# Mutating a minibinder against a pyridoxamine 5'-phosphate oxidase-like protein

Target sequence: MDSKKIFEKVMKESTQIALASLSTSDEVMKPNVRLMCFYYDFTTKKIYFCTFQNSPKMAEFEKNERVAFTTCPIEEHLAVRVEDAIIQRSSKSAMEVLEEISKKISMFDDIKSGDISNIIPYEISFDKIHLHAEHNYVVDLENS

Starting binder sequence: HPLSEAEKRRSMERSRAKIILNKVGKDMTDEEKIQFLEDPENLKKLMEKDPGVKKRHDFIERHLSQ

In silico complex, binder last:
């Protein structure tokens, strides 16, 4: 299976990323890491997720847009790692993002059927990935 | 017209309450759900008795609130 097909399989099947961001408090910069449920859009080539308005992670993203992540592995070992990515508020609606995530994670059926007025969608852009499989690949998505 | 900080917090609490109580609070109004959860003992007792409530609460805290 070539690296493109493996990448597509991971992004379709994995349900969560471990997302790293920077937290700044009292002039001290600290890494923070969270599991985030997500989906990947193969047309836009971005990851999408949602959070509540005024969550601590939103303040972190607003102060420093640079993030990194790894997908949680599928089949015990297949994963995508991104060292350098940009996060921003998404132009997609919260319902649009929740609908796509709910296809992979059924808890989001409960979430999208509730009051979503304070759910804020985010998107993550990146060009280069590290694909961990039978071989380790570095893939530039700009030319893939 | 931006919401005040108090209005934002109340709006988030409304969203949280509706999700947590989605399958157990069908007879409750939105305001009743919010007021029920404002007492932390109500939530604690409900989570002890209903695994679905605990699952939804923990999921929201991990993925939406933190």
């Amino acid at each position: 299976m070539d690296s493109k097909k493996i990448f597509e399989k991971v992004m379709k099947e994995s349900t969560q990323i471990a997302l790293a961001s920077l937290s700044t408090s009292d002039e001290v910069m600290k890494p923070n890491v969270r599991l985030m449920c997500f989906y990947y859009d193969f047309t836009t080539k971005k990851i999408y997720f949602c959070t509540f308005q005024n969550s601590p992670k939103m303040a972190e993203f607003e102060k420093n847009e640079r993030v990194a992540f790894t997908t949680c592995p599928i089949e015990e070992h297949l994963a995508v790692r991104v060292e350098d990515a940009i996060i921003q508020r998404s132009s997609k609606s919260a319902m649009e993002v929740l609908e796509e995530i709910s296809k992979k994670i059924s808890m989001f059926d409960d979430i999208k059927s509730g009051d979503i007025s304070n759910i804020i969608p985010y998107e993550i852009s990146f060009d280069k990935i590290h694909l961990h499989a039978e071989h380790n690949y570095v893939v530039d998505l700009e030319n893939s | 017209h931006p919401l005040s900080e108090a209005e934002k917090r109340r709006s988030m609490e409304r969203s949280r309450a509706k999700i947590i109580l989605n399958k157990v609070g069908k007879d409750m109004t939105d305001e009743e759900k919010i007021q029920f959860l404002e007492d932390p003992e109500n939530l604690k007792k409900l989570m002890e008795k209903d695994p679905g409530v605990k699952k939804r609460h923990d999921f929201i805290e991990r993925h939406l609130s933190q």

The target was a pyridoxamine 5'-phosphate oxidase-like domain-containing protein from Bacteroides reticulotermitis, possibly just one domain of it, and the binder had 66 residues. The target site included strand residues R34 to C37, C50 to F52 and I119, helix residues P56, K57, M107, F108, D110 and I111, and loops carrying N54, D115 and N118.

All structures and effects on binding were computed, so they are plausible guesses rather than measurements. Each mutant was made from the working design, the best one up to that point.

## Mutant 1: F to M at position 59, L to V at position 64

Binder F59 and L64 lay in helix 4 and had no assignable contacts, because the starting design could not be placed reliably on the target. The mutant came out behind in the prediction. Its placement was also uncertain, so contacts could not explain why smaller hydrophobic side chains fared worse.

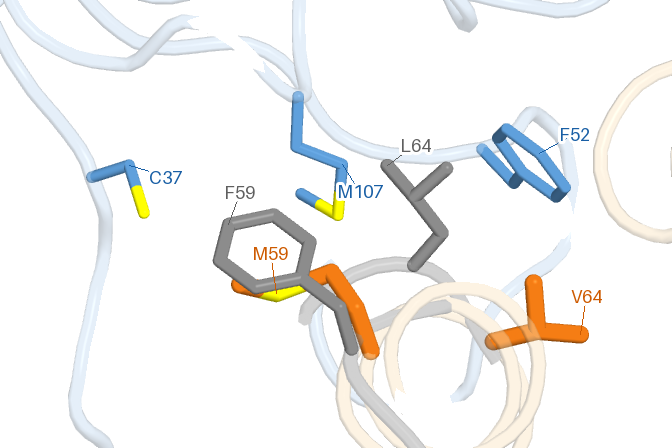
F to M at position 59 and L to V at position 64 near target C37, F52 and M107, with the old binder laid onto the new pose (old side chains gray, new orange, target blue). Only one of the repeated predictions is pictured each time, with dashes for its possible hydrogen bonds; some don't hold up in repeat predictions, and the text doesn't count them.

## Mutant 2: F to K at position 59, R to Q at position 62

Neither F59 nor R62, both in binder helix 4, had a dependable partner. Replacing them gave a predicted loss. The pose stayed unresolved, leaving no structural account of either mutation.

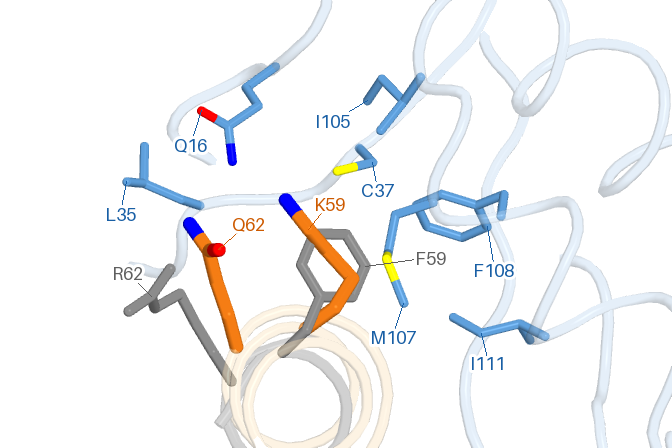
F to K at position 59 and R to Q at position 62, with target C37, M107, F108 and I111.

## Mutant 3: M to E at position 12, K to E at position 55

Binder M12 in helix 1 and K55 in helix 4 likewise lacked assignable contacts. The prediction was essentially unchanged, and neither mutation was kept. The added negative charge did not settle the binder into a pose.

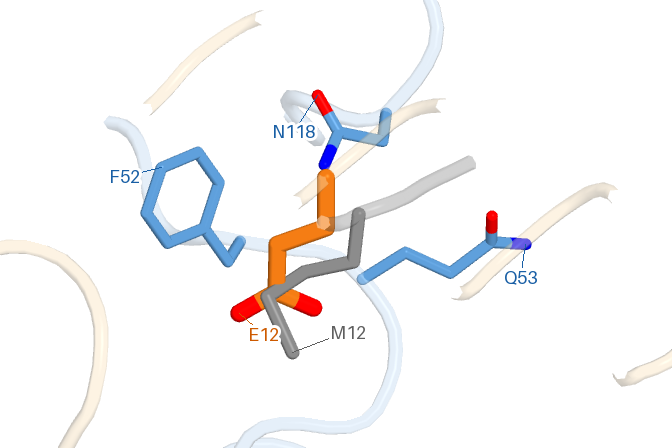
M to E at position 12, with target F52, Q53 and N118.

## Mutant 4: R to K at position 14, Q to E at position 66

Binder R14 sat in helix 1 and Q66 at the C-terminus, their partners unknown. The mutant finished about level and was set aside. It did adopt a defined pose, with K14 grazing target D115 and the E66 backbone hydrogen-bonding to target R34, but these contacts apparently added little.

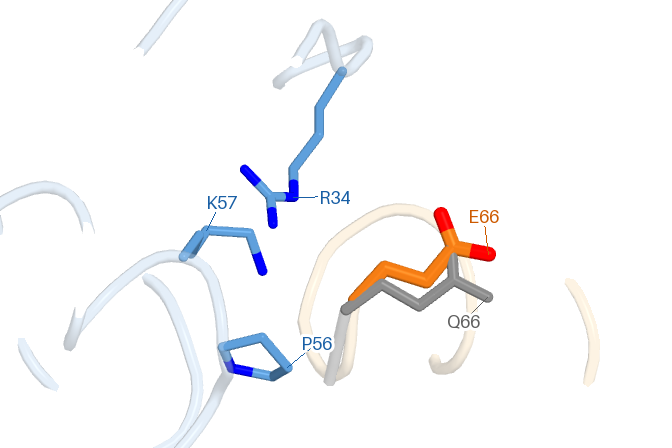
Q to E at position 66, with target R34, P56 and K57.

## Mutant 5: L to F at position 64

Binder L64, near the end of helix 4, had no reliable contacts. This single mutation brought a predicted gain and entered the working design.

F64 nestled among target C50, T51, F52, F108, I111 and I119. Its backbone hydrogen-bonded to target T51, K57 and the F52 backbone. The larger, flat ring probably filled this mostly hydrophobic pocket better than leucine, holding the binder's main chain against the target strand.

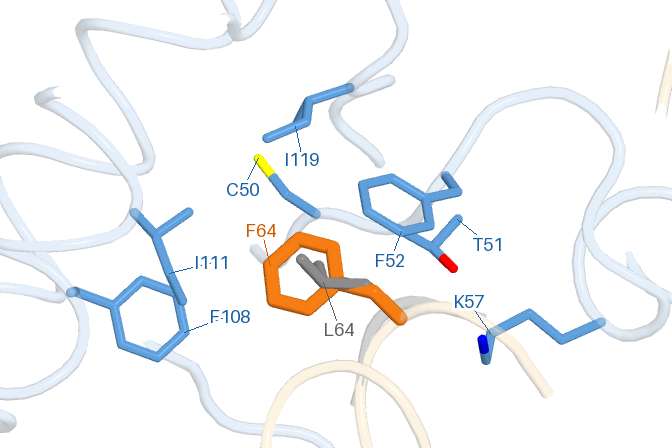
L to F at position 64, with target C50, T51, F52, F108, I111 and I119.

## Mutant 6: F to H at position 59, I to R at position 60

In the new working design, binder F59 lay against target C37, M107, F108 and I111, while binder I60 touched target F52 and I111. The pair produced a large predicted loss. The binder no longer had a dependable placement, probably because polar side chains suited this greasy surface poorly.

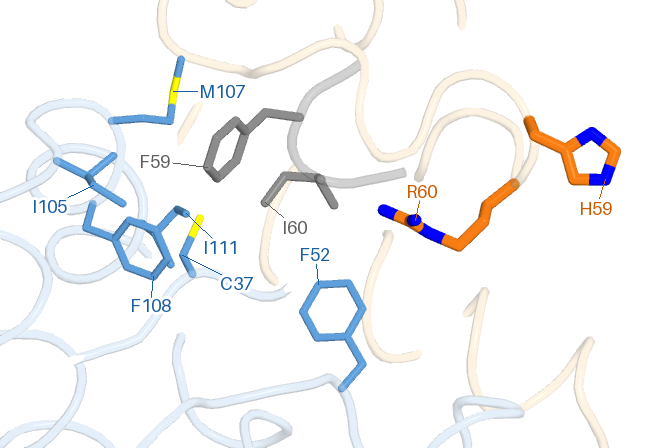
F to H at position 59 and I to R at position 60, laid onto the earlier pose beside target C37, F52, F108 and I111.

## Mutant 7: I to R at position 60

Binder I60, which spanned target F52 and I111, was now changed alone. The mutant fell behind in the prediction. Arginine was enough to unsettle the pose, likely because burying a charge between hydrophobic residues is costly. The steeper drop in mutant 6 suggested that histidine at position 59 had done additional harm.

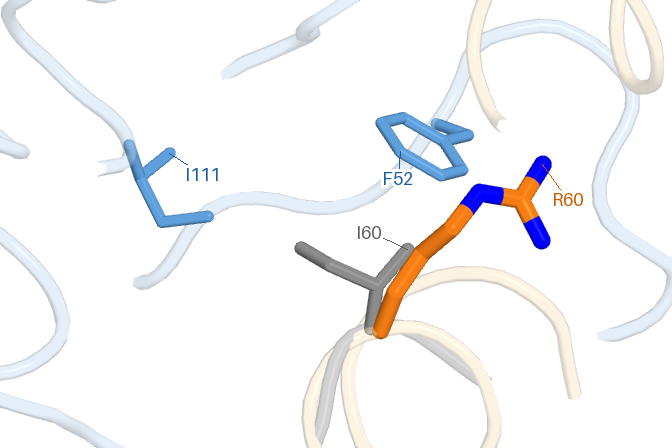
I to R at position 60, with target F52 and I111.

## Mutant 8: F to R at position 59, I to L at position 60

Binder F59 and I60 together covered target C37, F52, M107, F108 and I111. This mutant came out far behind in the prediction, with no trustworthy pose. Replacing an aromatic ring with a charge was the likelier cause, although leucine's different branching was not tested alone.

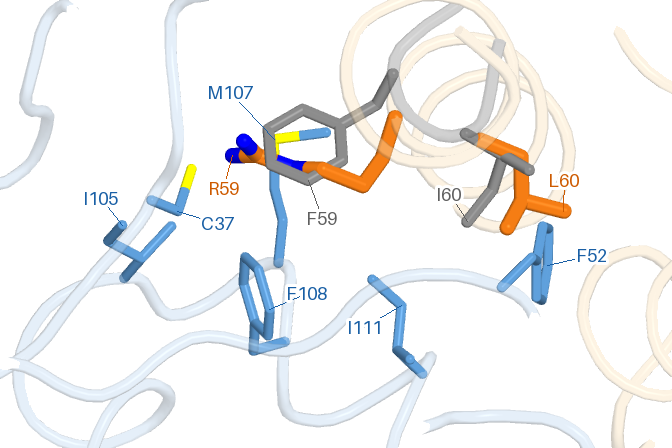
F to R at position 59 and I to L at position 60, with target C37, F52, M107, F108 and I111.

## Mutant 9: I to Y at position 19

Binder I19 in helix 1 touched target I111. The prediction hardly moved, and isoleucine stayed.

Y19 kept that contact, reached target F52 and hydrogen-bonded to the target D115 backbone. Binder H63 gained contact with target M36 and a hydrogen bond to the C37 backbone, while binder R56 lost target M107. There seemed to be room for a ring, but more contacts did not amount to an advantage.

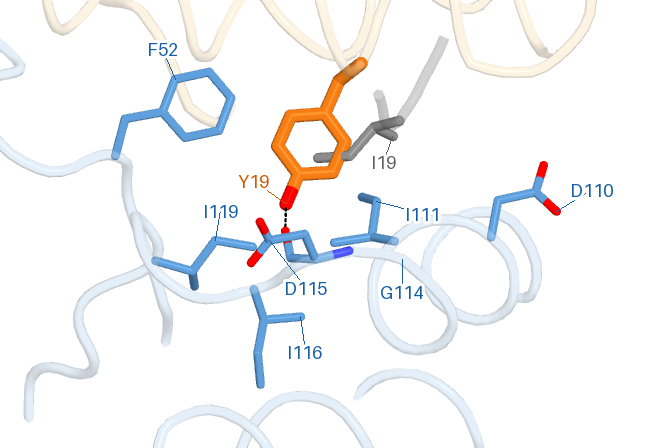
I to Y at position 19, with target F52, I111 and D115.

## Mutant 10: S to M at position 65, Q to N at position 66

Binder S65, ending helix 4, only brushed target F52, S55, P56 and K57, and the binder Q66 backbone hydrogen-bonded to target R34. A large predicted gain followed, and both mutations were carried forward.

M65 rested against target F52, and N66 preserved the backbone bond. In helix 1, binder M12 gained target N54, while binder N22 hydrogen-bonded to target S113 and touched G114. Methionine plausibly covered the aromatic ring better than small, polar serine, though the two mutations were never separated.

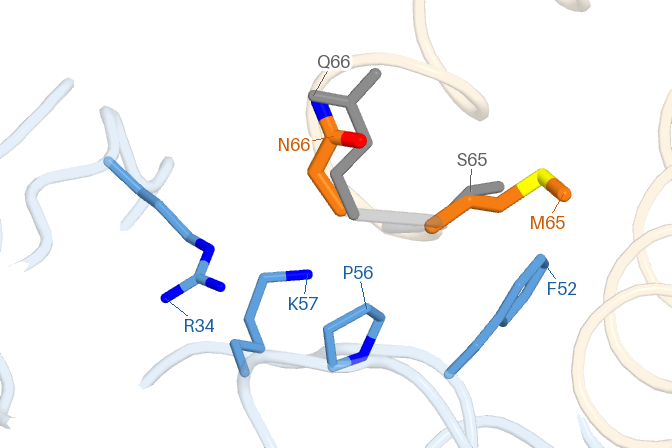
S to M at position 65 and Q to N at position 66, with target R34, F52, P56 and K57.

## Mutant 11: I to A at position 19, H to S at position 63

Binder I19 now touched target F52, while H63 in binder helix 4 met target C37 and hydrogen-bonded to the L35 backbone. The predicted loss was large.

A19 scarcely reached F52, and S63 made only a backbone hydrogen bond to target K57. Binder M12 lost target F52 and binder F59 lost target I111, although helix 1 found new contacts with target P56 and D110. Shortening both side chains probably loosened the interface, with each one's share unknown.

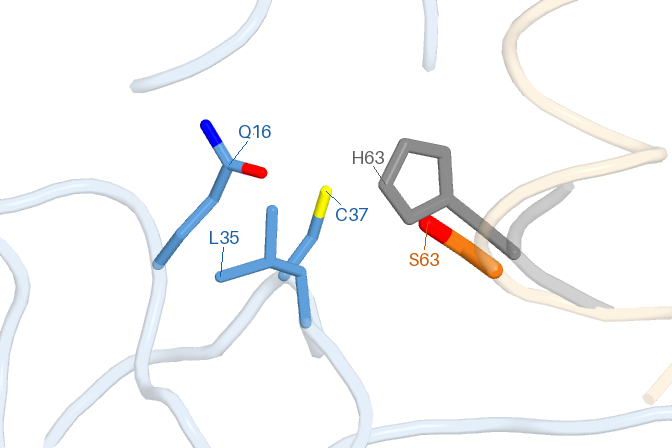
H to S at position 63, with target Q16, L35 and C37.

## Mutant 12: D to N at position 50, R to L at position 56

Binder D50 sat in a loop without lasting target contact. Binder R56 in helix 4 touched target M107 and formed a salt bridge with D110. The mutant came out ahead in the prediction and became the working design.

L56 touched both residues without the salt bridge, and N50 still had no steady partner. Binder K23 gained target D110, while binder N22 lost a hydrogen bond to target S113, and binder D30 no longer sat near the like-charged target D115. Leucine may have suited M107 better, or reduced repulsion may have helped; neither mutation could be credited alone.

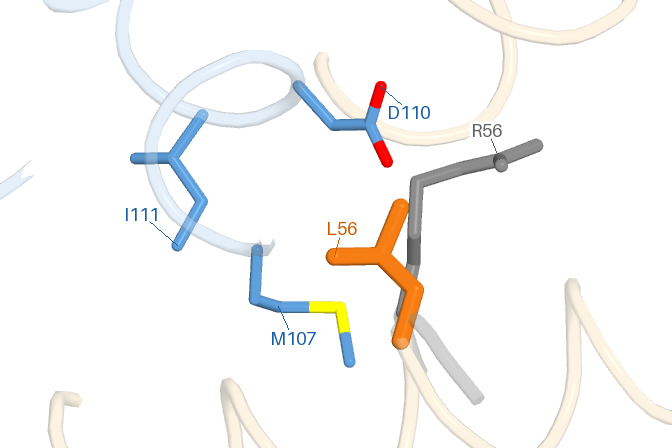
R to L at position 56, with target M107, D110 and I111.

## Mutant 13: I to L at position 19, F to A at position 64

Binder I19 contacted target F52 and I111, and binder F64 filled its pocket, now reaching target L98 too. The prediction put this mutant far behind.

A64 retained only target F108 and lost the backbone hydrogen bonds, while L19 touched target F52 and I119. Other contacts rearranged, with binder K8 and M12 leaving target N54. An emptied pocket seemed the likeliest explanation, though L19 may have contributed.

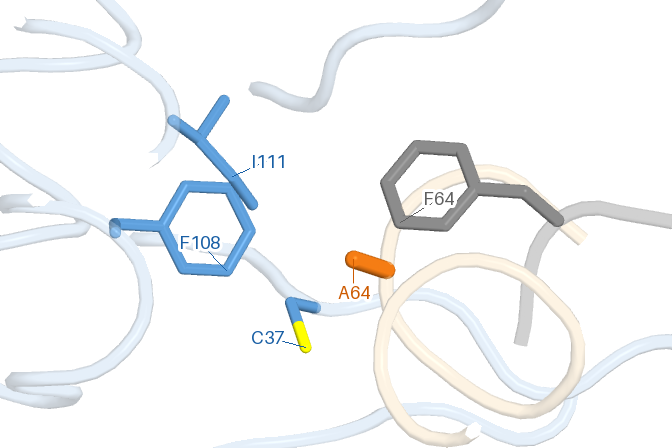
F to A at position 64 near target C37, F108 and I111, with the old binder laid onto the new pose.

## Mutant 14: M to Y at position 12

Binder M12 lay across target F52, N54 and S55. Tyrosine caused a large predicted loss. Y12 kept all those partners and added target P56, so the contacts did not explain the result. Perhaps a rigid ring fitted this loop less comfortably than a flexible chain.

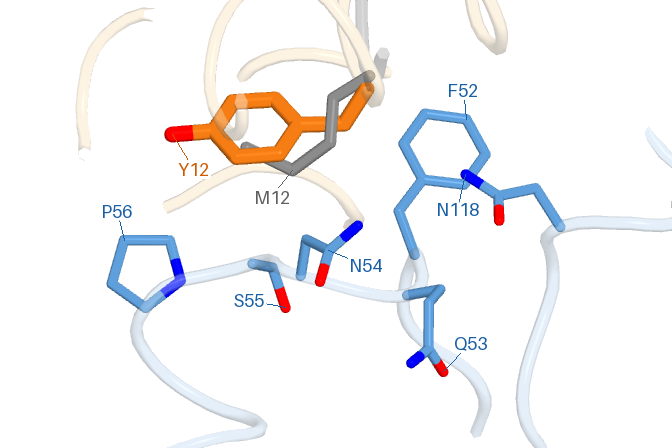
M to Y at position 12, with target F52, N54, S55 and P56.

## Mutant 15: N to Y at position 22, F to Q at position 64

Binder N22 hydrogen-bonded to the target S113 backbone and touched G114, while binder F64 occupied the pocket. The mutant came out far behind in the prediction and could not be placed reliably. Polar glutamine probably suited the pocket poorly, and bulky tyrosine may also have disturbed the backbone contact.

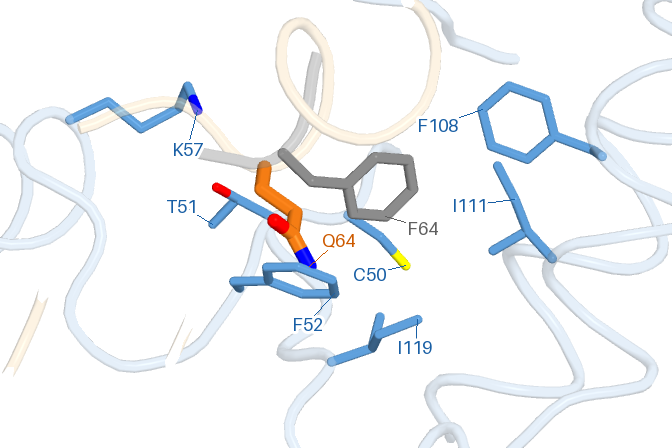
F to Q at position 64, laid onto the earlier pose beside target C50, F52, F108, I111 and I119.

## Mutant 16: K to E at position 8, L to V at position 56

Binder K8 in helix 1 touched target N54, and binder L56 touched target M107 and D110. The result was a predicted loss.

Both new residues kept those partners, and the binder F64 backbone gained a hydrogen bond to target K57, so contacts offered no clear cause. Valine's shorter reach and weaker helix preference, or the charge reversal, might have been responsible.

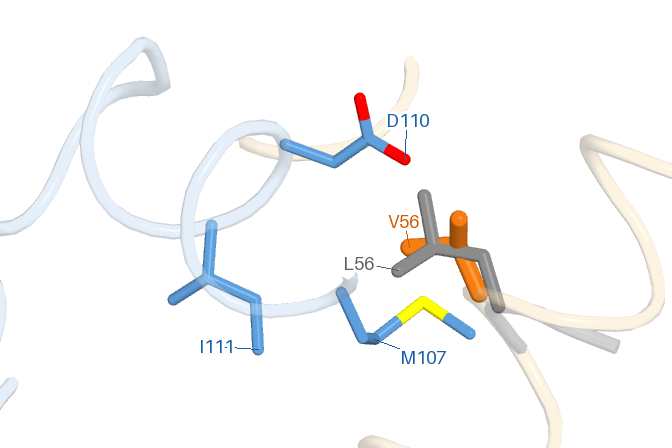
L to V at position 56, with target M107, D110 and I111.

## The final design and what the target wants

The best design overall was mutant 12: HPLSEAEKRRSMERSRAKIILNKVGKDMTDEEKIQFLEDPENLKKLMEKNPGVKKLHDFIERHFMN

It carried D to N at position 50, R to L at position 56, L to F at position 64, S to M at position 65 and Q to N at position 66. It stood far ahead of the start in the prediction, with a confidently modelled interface formed mainly by helices 1 and 4.

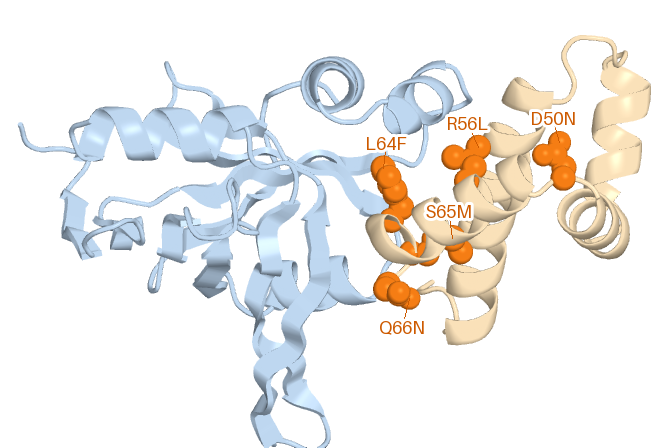
The final complex, with the target pale blue, the binder pale orange and side chains that differ from the start as orange spheres.

The predictions favored a hydrophobic face on binder helix 4. Phenylalanine at position 64, in the pocket lined by target F52, F108, I111 and I119, was the only gain traced to a single mutation. Binder F59 and I60 extended that face, and H63 bonded to the target L35 backbone. Binder L56 and M65 covered target M107 and F52 respectively, though each arrived with a second mutation.

On binder helix 1, the favored design had flexible M12 and a sizeable residue at position 19, where isoleucine and tyrosine had fared alike. Polar contacts, none tested alone, lined the rim: binder K18 and K23 formed salt bridges with target D115 and D110, and binder S15 and N22 hydrogen-bonded to target N118 and the S113 backbone.

The predictions disfavored arginine at position 60 and tyrosine at position 12. Paired mutations also argued against polar or charged residues at position 59, small or polar ones at position 64, and trimming positions 19 and 63 together.